# Minibinder substitutions against a Xenopus target

The target is the Xenopus phospholipase A2 inhibitor and Ly6/PLAUR domain-containing protein.

Target sequence: MGWALALTYILSAFIAKGYSLSCIHCIGAEGPSCSGTSQQCSSSDEVCLSSYTVTEMGGMEVSKLFIRQCESKEKCDKAGTMSIPNGKVKMSNVCCKSDNCNPGIPKLPLEKTLKNGIMCEGCIDTNKKSCQSGQPLECVGDETRCITYVTSMSGLISTSMAARGCATKDFCEIGEQEMGNDLVKVEVDISCSGDGAISLQLNQLLLALPSLLLLKYIS

Starting binder: GSSLSFSLSGSKFSQQALAFFVFQMAVIFYAKNKGDPEKVKEEVKEFIKIFAEALEEEEKKKQ

Structure prediction before any mutation:
């Protein structure tokens, strides 16, 4: 009879320890991979996420960002793009549900160039918390929302940026977020409106000016 | 690349917010370097290194 109680106790301990996954936590800056240490997730609803982001400026890739961590499962299998004047961000993530699993390389969205009939205001202002006047930006593909965002960093480096452009739905659902620590703190505030309000045909005359003016505002 | 991987102890953060932050730095560096993509790549990589090291340093102090 003593061994039956011990076996019940052992099974209970296994069940309690097996409720949340362990996942690799890392950041990679050069490719669609990174390595790091395993850490137990804080909730049984979390899974192992890999996230891959590529940034293009002037049609050329200028950064890659790869992240592995525990994440809430409702954030899995998101992919999308955002476009601003002279820039594009492409992002995708995937998840898997076993200890320290590698869900593979997230596939970035295919490049879309077909205008979708939505027009948003596009602008970028660095070292500012608002983007004043912009230029018409014709949205492409699945970028059916107009996005406004402000990003601020404080601590070791103090800088901010405000931008407006086109985005897919997944980029619009971030909201207000804060991350980092006392040395480096990042705040991001993202909001989107519905589909753009301006027809492509109405703004044809305004398309010639915006790229030259915008380049002057980036510096 | 395998040479620029950074372990992150203990902390979880918004991967989307970090992606926007890295994008912000890419935009700033693109203007600063007059559109030279190789210089932008190098500066973004160095920035990510500094950011990851700052996060890791803070986690060690909590131990």
């Amino acid at each position: 009879m003593g061994w039956a109680l011990a076996l019940t106790y052992i099974l209970s301990a296994f069940i309690a320890k097996g409720y949340s996954l362990s996942c690799i936590h890392c950041i990679g800056a050069e490719g669609p991979s990174c390595s790091g240490t395993s850490q137990q997730c804080s909730s049984s609803d979390e899974v192992c996420l890999s996230s891959y982001t590529v940034t293009e400026m002037g049609g050329m890739e200028v950064s890659k960002l790869f992240i592995r961590q525990c994440e809430s499962k409702e954030k899995c299998d998101k992919a999308g793009t955002m476009s601003i004047p002279n820039g594009k961000v492409k992002m995708s993530n995937v998840c898997c549900k076993s200890d320290n699993c590698n869900p593979g390389i997230p596939k970035l969205p295919l490049e879309k160039t077909l205008k979708n009939g939505i027009m948003c205001e596009g602008c970028i202002d660095t070292n500012k918390k608002s983007c004043q006047s912009g230029q018409p930006l014709e949205c492409v593909g699945d970028e059916t929302r107009c996005i406004t965002y402000v990003t601020s960093m404080s601590g070791l480096i103090s800088t901010s940026m405000a931008a407006r452009g086109c985005a897919t739905k997944d980029f619009c659902e971030i909201g207000e977020q804060e991350m980092g620590n006392d040395l480096v703190k990042v705040e991001v505030d993202i909001s989107c409106s519905g589909d753009g309000a301006i027809s492509l045909q109405l703004n044809q005359l305004l398309l010639a000016l915006p790229s030259l003016l915008l380049l002057k505002y980036i510096s | 690349g395998s040479s620029l991987s950074f372990s992150l102890s203990g902390s979880k953060f918004s991967q989307q917010a970090l992606a926007f932050f890295v994008f912000q730095m890419a935009v700033i560096f693109y203007a600063k370097n007059k559109g030279d993509p190789e210089k932008v790549k190098e500066e973004v990589k160095e920035f990510i290194k500094i950011f990851a090291e700052a996060l890791e340093e803070e986690e060690k102090k909590k131990q």

Every structure and effect here comes from a computer model's assessment of the interface, not from measurement.

## Trial 1: Lys45Arg

In the binder's second helix, Lys45 touches target Ala29 and forms a salt bridge with Glu30. What does arginine do here?

Prediction: Computed binding stays about level, so lysine remains. Arginine touches both target residues without the salt bridge, suggesting that this bridge is dispensable.

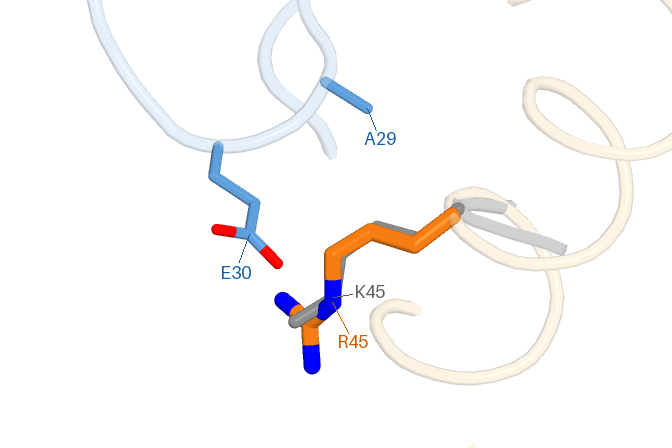
Lys45Arg, with the old side chain gray, the new one orange, and target Ala29 and Glu30 blue. In every panel, a dashed line is a polar contact in that particular model; only those that persist from model to model count as bonds in the text.

## Trial 2: Ala17Asp

Ala17, in the binder's first helix, rests against target Gln177. How does aspartate compare?

Prediction: The substitution is computed to be unfavorable and is dropped. Aspartate only grazes Gln177, and binder Leu18 loses contact with target Met179. A charge may be poorly accommodated beside this nonpolar patch.

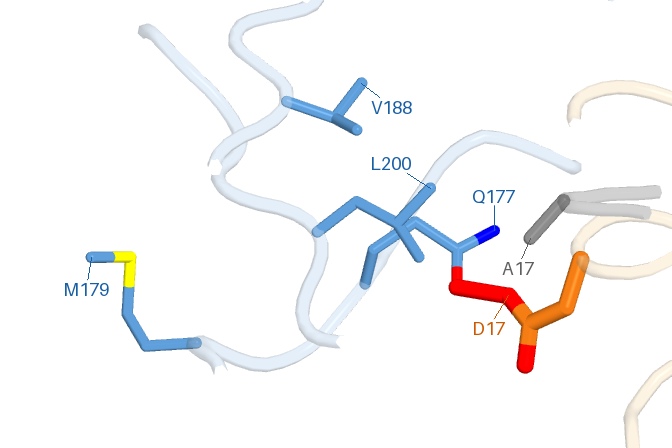
Ala17Asp beside target Gln177, Met179 and Val188.

## Trial 3: Phe6Ala

In the binder's strand, Phe6 shares a backbone hydrogen bond with target Ile27. What follows from trimming it to alanine?

Prediction: Computed binding goes down, so phenylalanine stays. Alanine lacks that bond and only brushes target His25, Cys26 and Ile27. The ring may help position the strand, though the contacts do not show how.

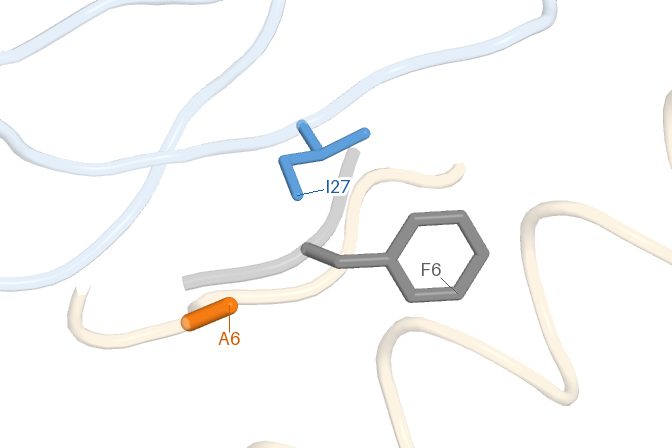
Phe6Ala near target Ile27, with the old binder laid onto the new pose.

## Trial 4: Phe13Ser

Binder loop residue Phe13 lies against target Ile67 and Met179, and its backbone hydrogen-bonds to Gln69. How does serine fare?

Prediction: The design is less likely to bind, by the model, and is set aside. Serine keeps only the Met179 contact, probably being too small and polar to cover this hydrophobic surface.

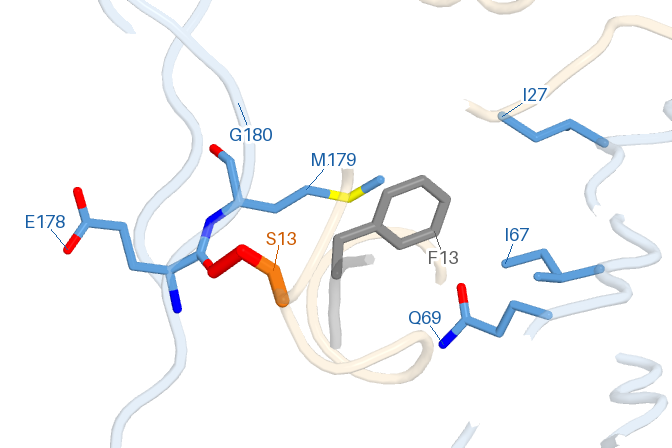
Phe13Ser among target Ile27, Ile67, Gln69 and Met179.

## Trial 5: Val27Ile

Val27, in the binder's first helix, meets target Met57 and Met161. What does the larger isoleucine change?

Prediction: Predicted affinity is about the same, and valine stays. Isoleucine keeps both contacts and reaches target Ile84, so the site appears to have room for extra bulk without rewarding it.

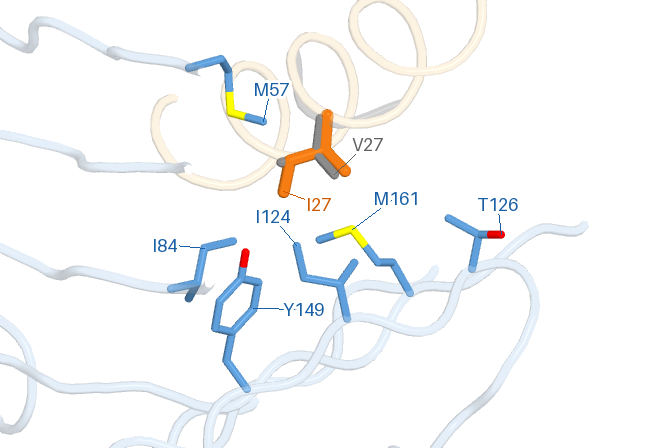
Val27Ile with target Met57, Ile84 and Met161.

## Trial 6: Phe51His

From the binder's second helix, Phe51 presses on target Met179 and Val184. What happens with histidine's ring?

Prediction: The substitution is predicted to be harmful and is discarded. Histidine makes no consistent target contact, probably because its polar ring suits these greasy side chains poorly.

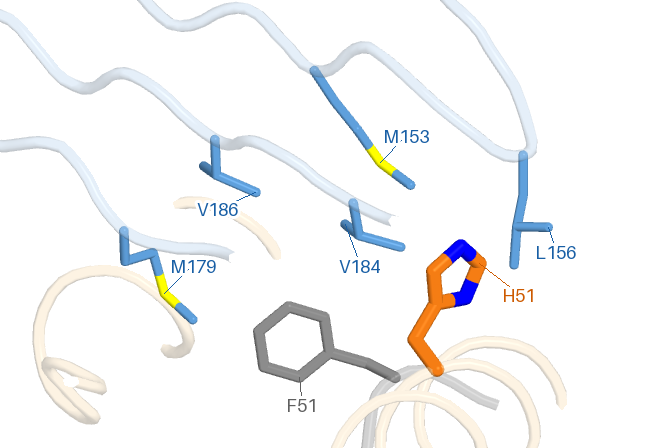
Phe51His near target Met179, Val184 and Val186.

## Trial 7: Lys41Trp

Lys41, in the binder's second helix, touches target Val62. What is the effect of tryptophan?

Prediction: Computed binding hardly moves, and the substitution is not kept. Tryptophan spreads along the target strand from Glu61 to Lys64, suggesting that wider coverage alone adds little here.

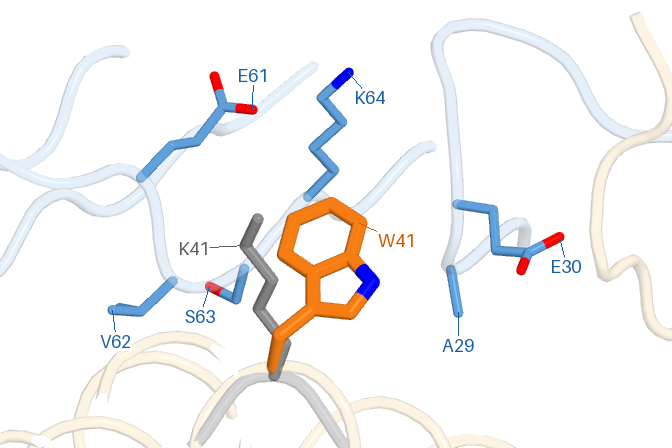
Lys41Trp alongside target Glu61, Val62, Ser63 and Lys64.

## Trial 8: Ser14Leu

Ser14, in the loop before the binder's first helix, hydrogen-bonds to target Gln177. How does leucine perform?

Prediction: Predicted affinity is lower, so leucine is dropped. It touches target Gly180 but loses the bond to Gln177, which points to a preference for a polar side chain.

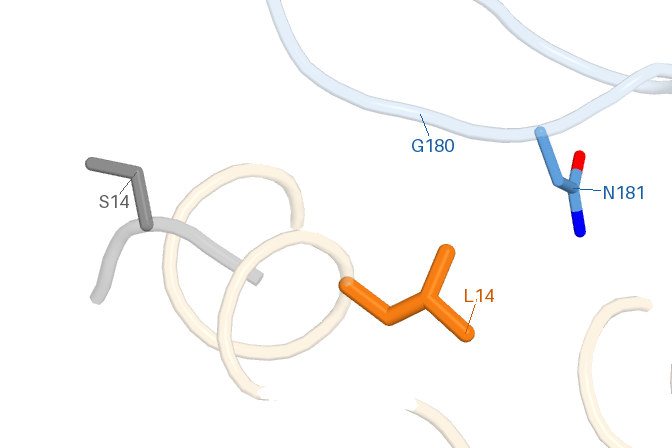
Ser14Leu near target Gly180 and Asn181, with the old binder laid onto the new pose.

## Trial 9: Leu8Thr

Binder loop residue Leu8 lies against target His25, Cys26 and Ile27, with backbone hydrogen bonds to His25 and Gln39. What does threonine do?

Prediction: The substitution is predicted to be harmless, but is not adopted. Threonine only skims His25 and Gln39; the contacts do not explain why this loss is tolerated.

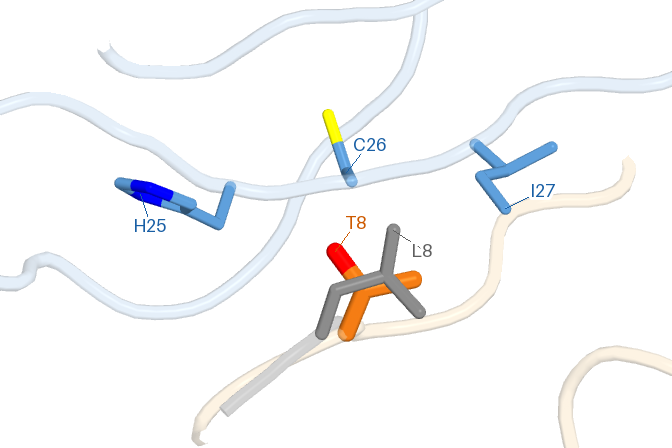
Leu8Thr beside target His25, Cys26 and Ile27.

## Trial 10: Ser11Tyr

In the same binder loop, Ser11 scarcely reaches target His25 and Gln39. What comes of a bulky tyrosine?

Prediction: The design is about as likely to bind, by the model, so serine remains. Tyrosine hydrogen-bonds to target Asn181 while binder Leu8 loses contacts, and these changes may cancel.

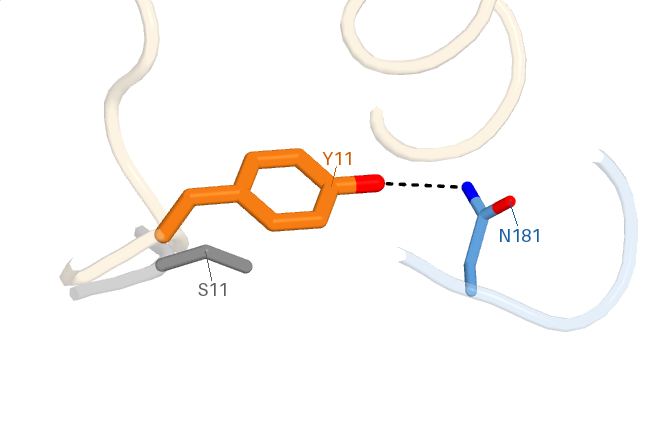
Ser11Tyr with target Asn181.

## Trial 11: Leu8Ile

Binder Leu8 still lines target His25 through Ile27, its backbone bonded to His25 and Gln39. How does its isomer compare?

Prediction: Isoleucine is computed to be neutral, and leucine stays. The packing and the Gln39 bond persist without the His25 bond. Since threonine is also tolerated, this loop position seems permissive.

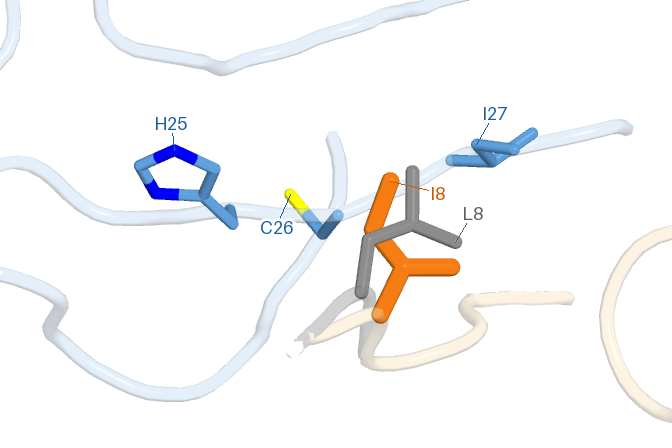
Leu8Ile beside target His25, Cys26 and Ile27.

## Trial 12: Gln15Pro

Gln15 opens the binder's first helix, touching target Leu49, Ser51 and Ile67 and hydrogen-bonding to Ser51. What happens with proline?

Prediction: Computed binding is little changed, and glutamine remains. Proline retains only the packing against Ser51. It often fits at the start of a helix, which may offset the lost contacts.

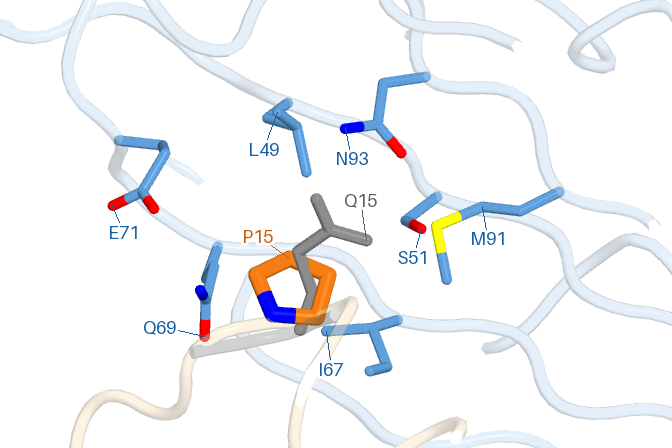
Gln15Pro among target Leu49, Ser51 and Ile67.

## Trial 13: Ser7Asn

Ser7, in the binder's strand, hydrogen-bonds to the backbone and side chain of target Thr37. How does asparagine fare?

Prediction: Predicted affinity holds steady, so serine stays. Asparagine preserves only the bond to the backbone, suggesting that the other contributes little.

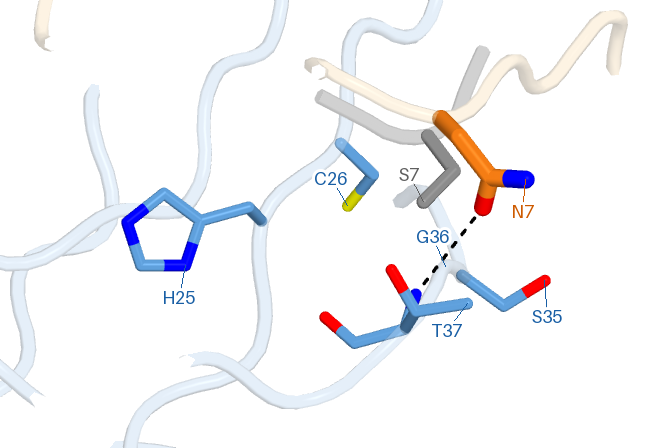
Ser7Asn near target Ser35, Gly36 and Thr37.

## Trial 14: Ser14Asn

Binder loop residue Ser14 hydrogen-bonds to target Gln177. What is the effect of asparagine?

Prediction: Computed binding goes up, making this the best design so far. Asparagine keeps the Gln177 bond and adds one to the backbone of target Glu178. Its amide probably combines extra reach with the polarity that leucine lacks.

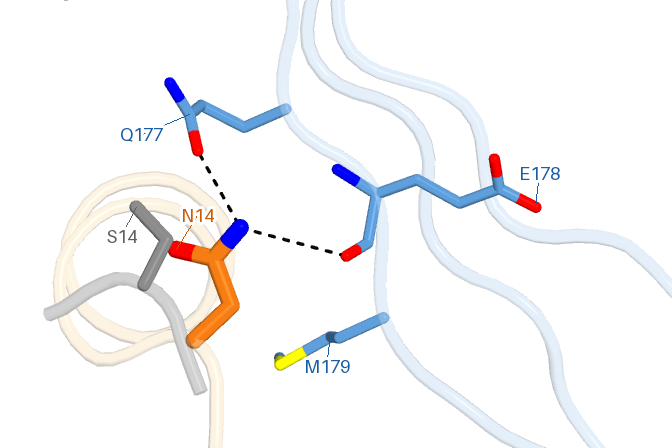
Ser14Asn with target Gln177, Glu178 and Met179.

## Trial 15: Lys41Arg

With Ser14Asn carried forward, Lys41 in the binder's second helix still touches target Val62. How does arginine compare?

Prediction: The substitution is predicted to be helpful, and Ser14Asn + Lys41Arg becomes the best design so far. Arginine keeps the Val62 contact, forms a salt bridge with target Glu61 and hydrogen-bonds to its backbone. These polar links, absent with lysine and tryptophan, likely explain the gain.

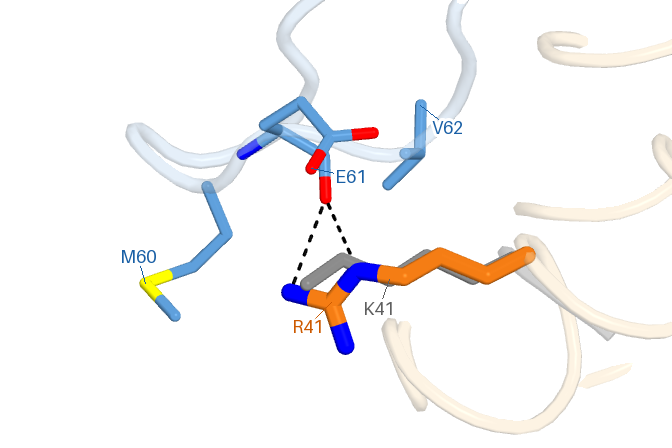
Lys41Arg alongside target Met60, Glu61 and Val62.

## Trial 16: Ser2Lys

In the best design so far, Ser2 sits in the binder's opening loop without consistent target contact. What does lysine change?

Prediction: Computed binding is much the same, and lysine is not kept. It only grazes target Glu30, perhaps because this end is too mobile to hold a salt bridge.

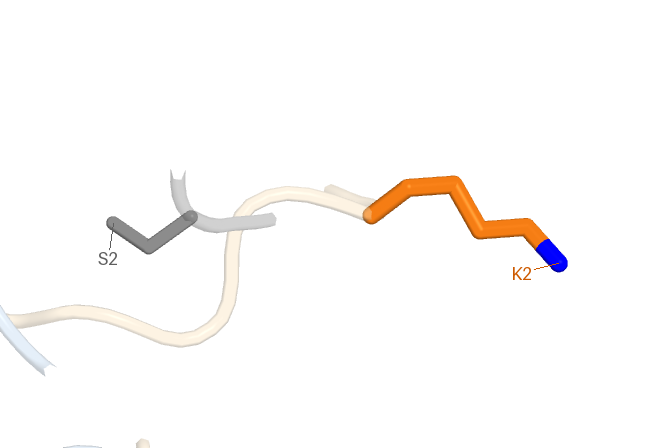
Ser2Lys, with the old binder laid onto the new pose and no target residue close enough to draw.

## The final design

The overall best design carries Ser14Asn + Lys41Arg and is far more likely to bind than the starting binder, by the model, with a confidently predicted interface.

Final binder: GSSLSFSLSGSKFNQQALAFFVFQMAVIFYAKNKGDPEKVREEVKEFIKIFAEALEEEEKKKQ

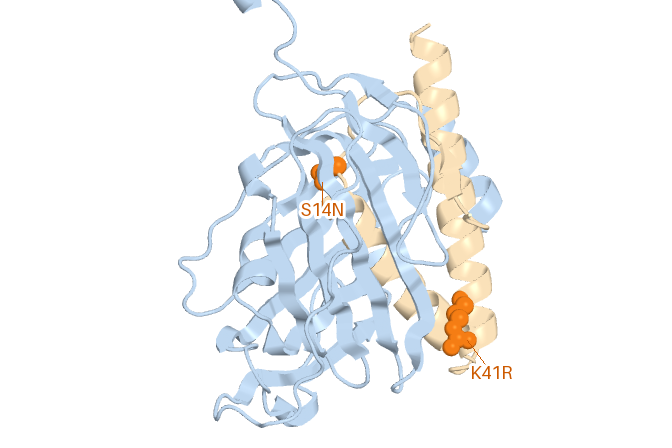
The final complex, with the target pale blue, the binder pale orange and the Ser14Asn + Lys41Arg side chains as orange spheres.

## What this target wants from a binder

The predictions favor a broad hydrophobic interface supported by well-placed polar groups. Binder Phe20, Phe21, Phe23 and Val27 cover a target surface that includes Met57, Ile84, Tyr149, Met161, Phe171 and Met179, although those phenylalanines go untested. Binder Phe6 pairs its backbone with target Ile27, while binder Phe13 and Phe51 supply nonpolar rings around that residue.

At binder position 14, the model prefers asparagine, which hydrogen-bonds to target Gln177. Its bond to target Glu178 is absent from the final structure, so that explanation remains tentative. At binder position 41, the preference is for arginine paired with target Glu61.

Binder positions 2, 7, 8, 11, 15, 27 and 45 tolerate the substitutions tried without predicted gain. The predictions argue against small or polar replacements for binder Phe6, Phe13 and Phe51, an acidic residue at position 17, and a nonpolar one at position 14.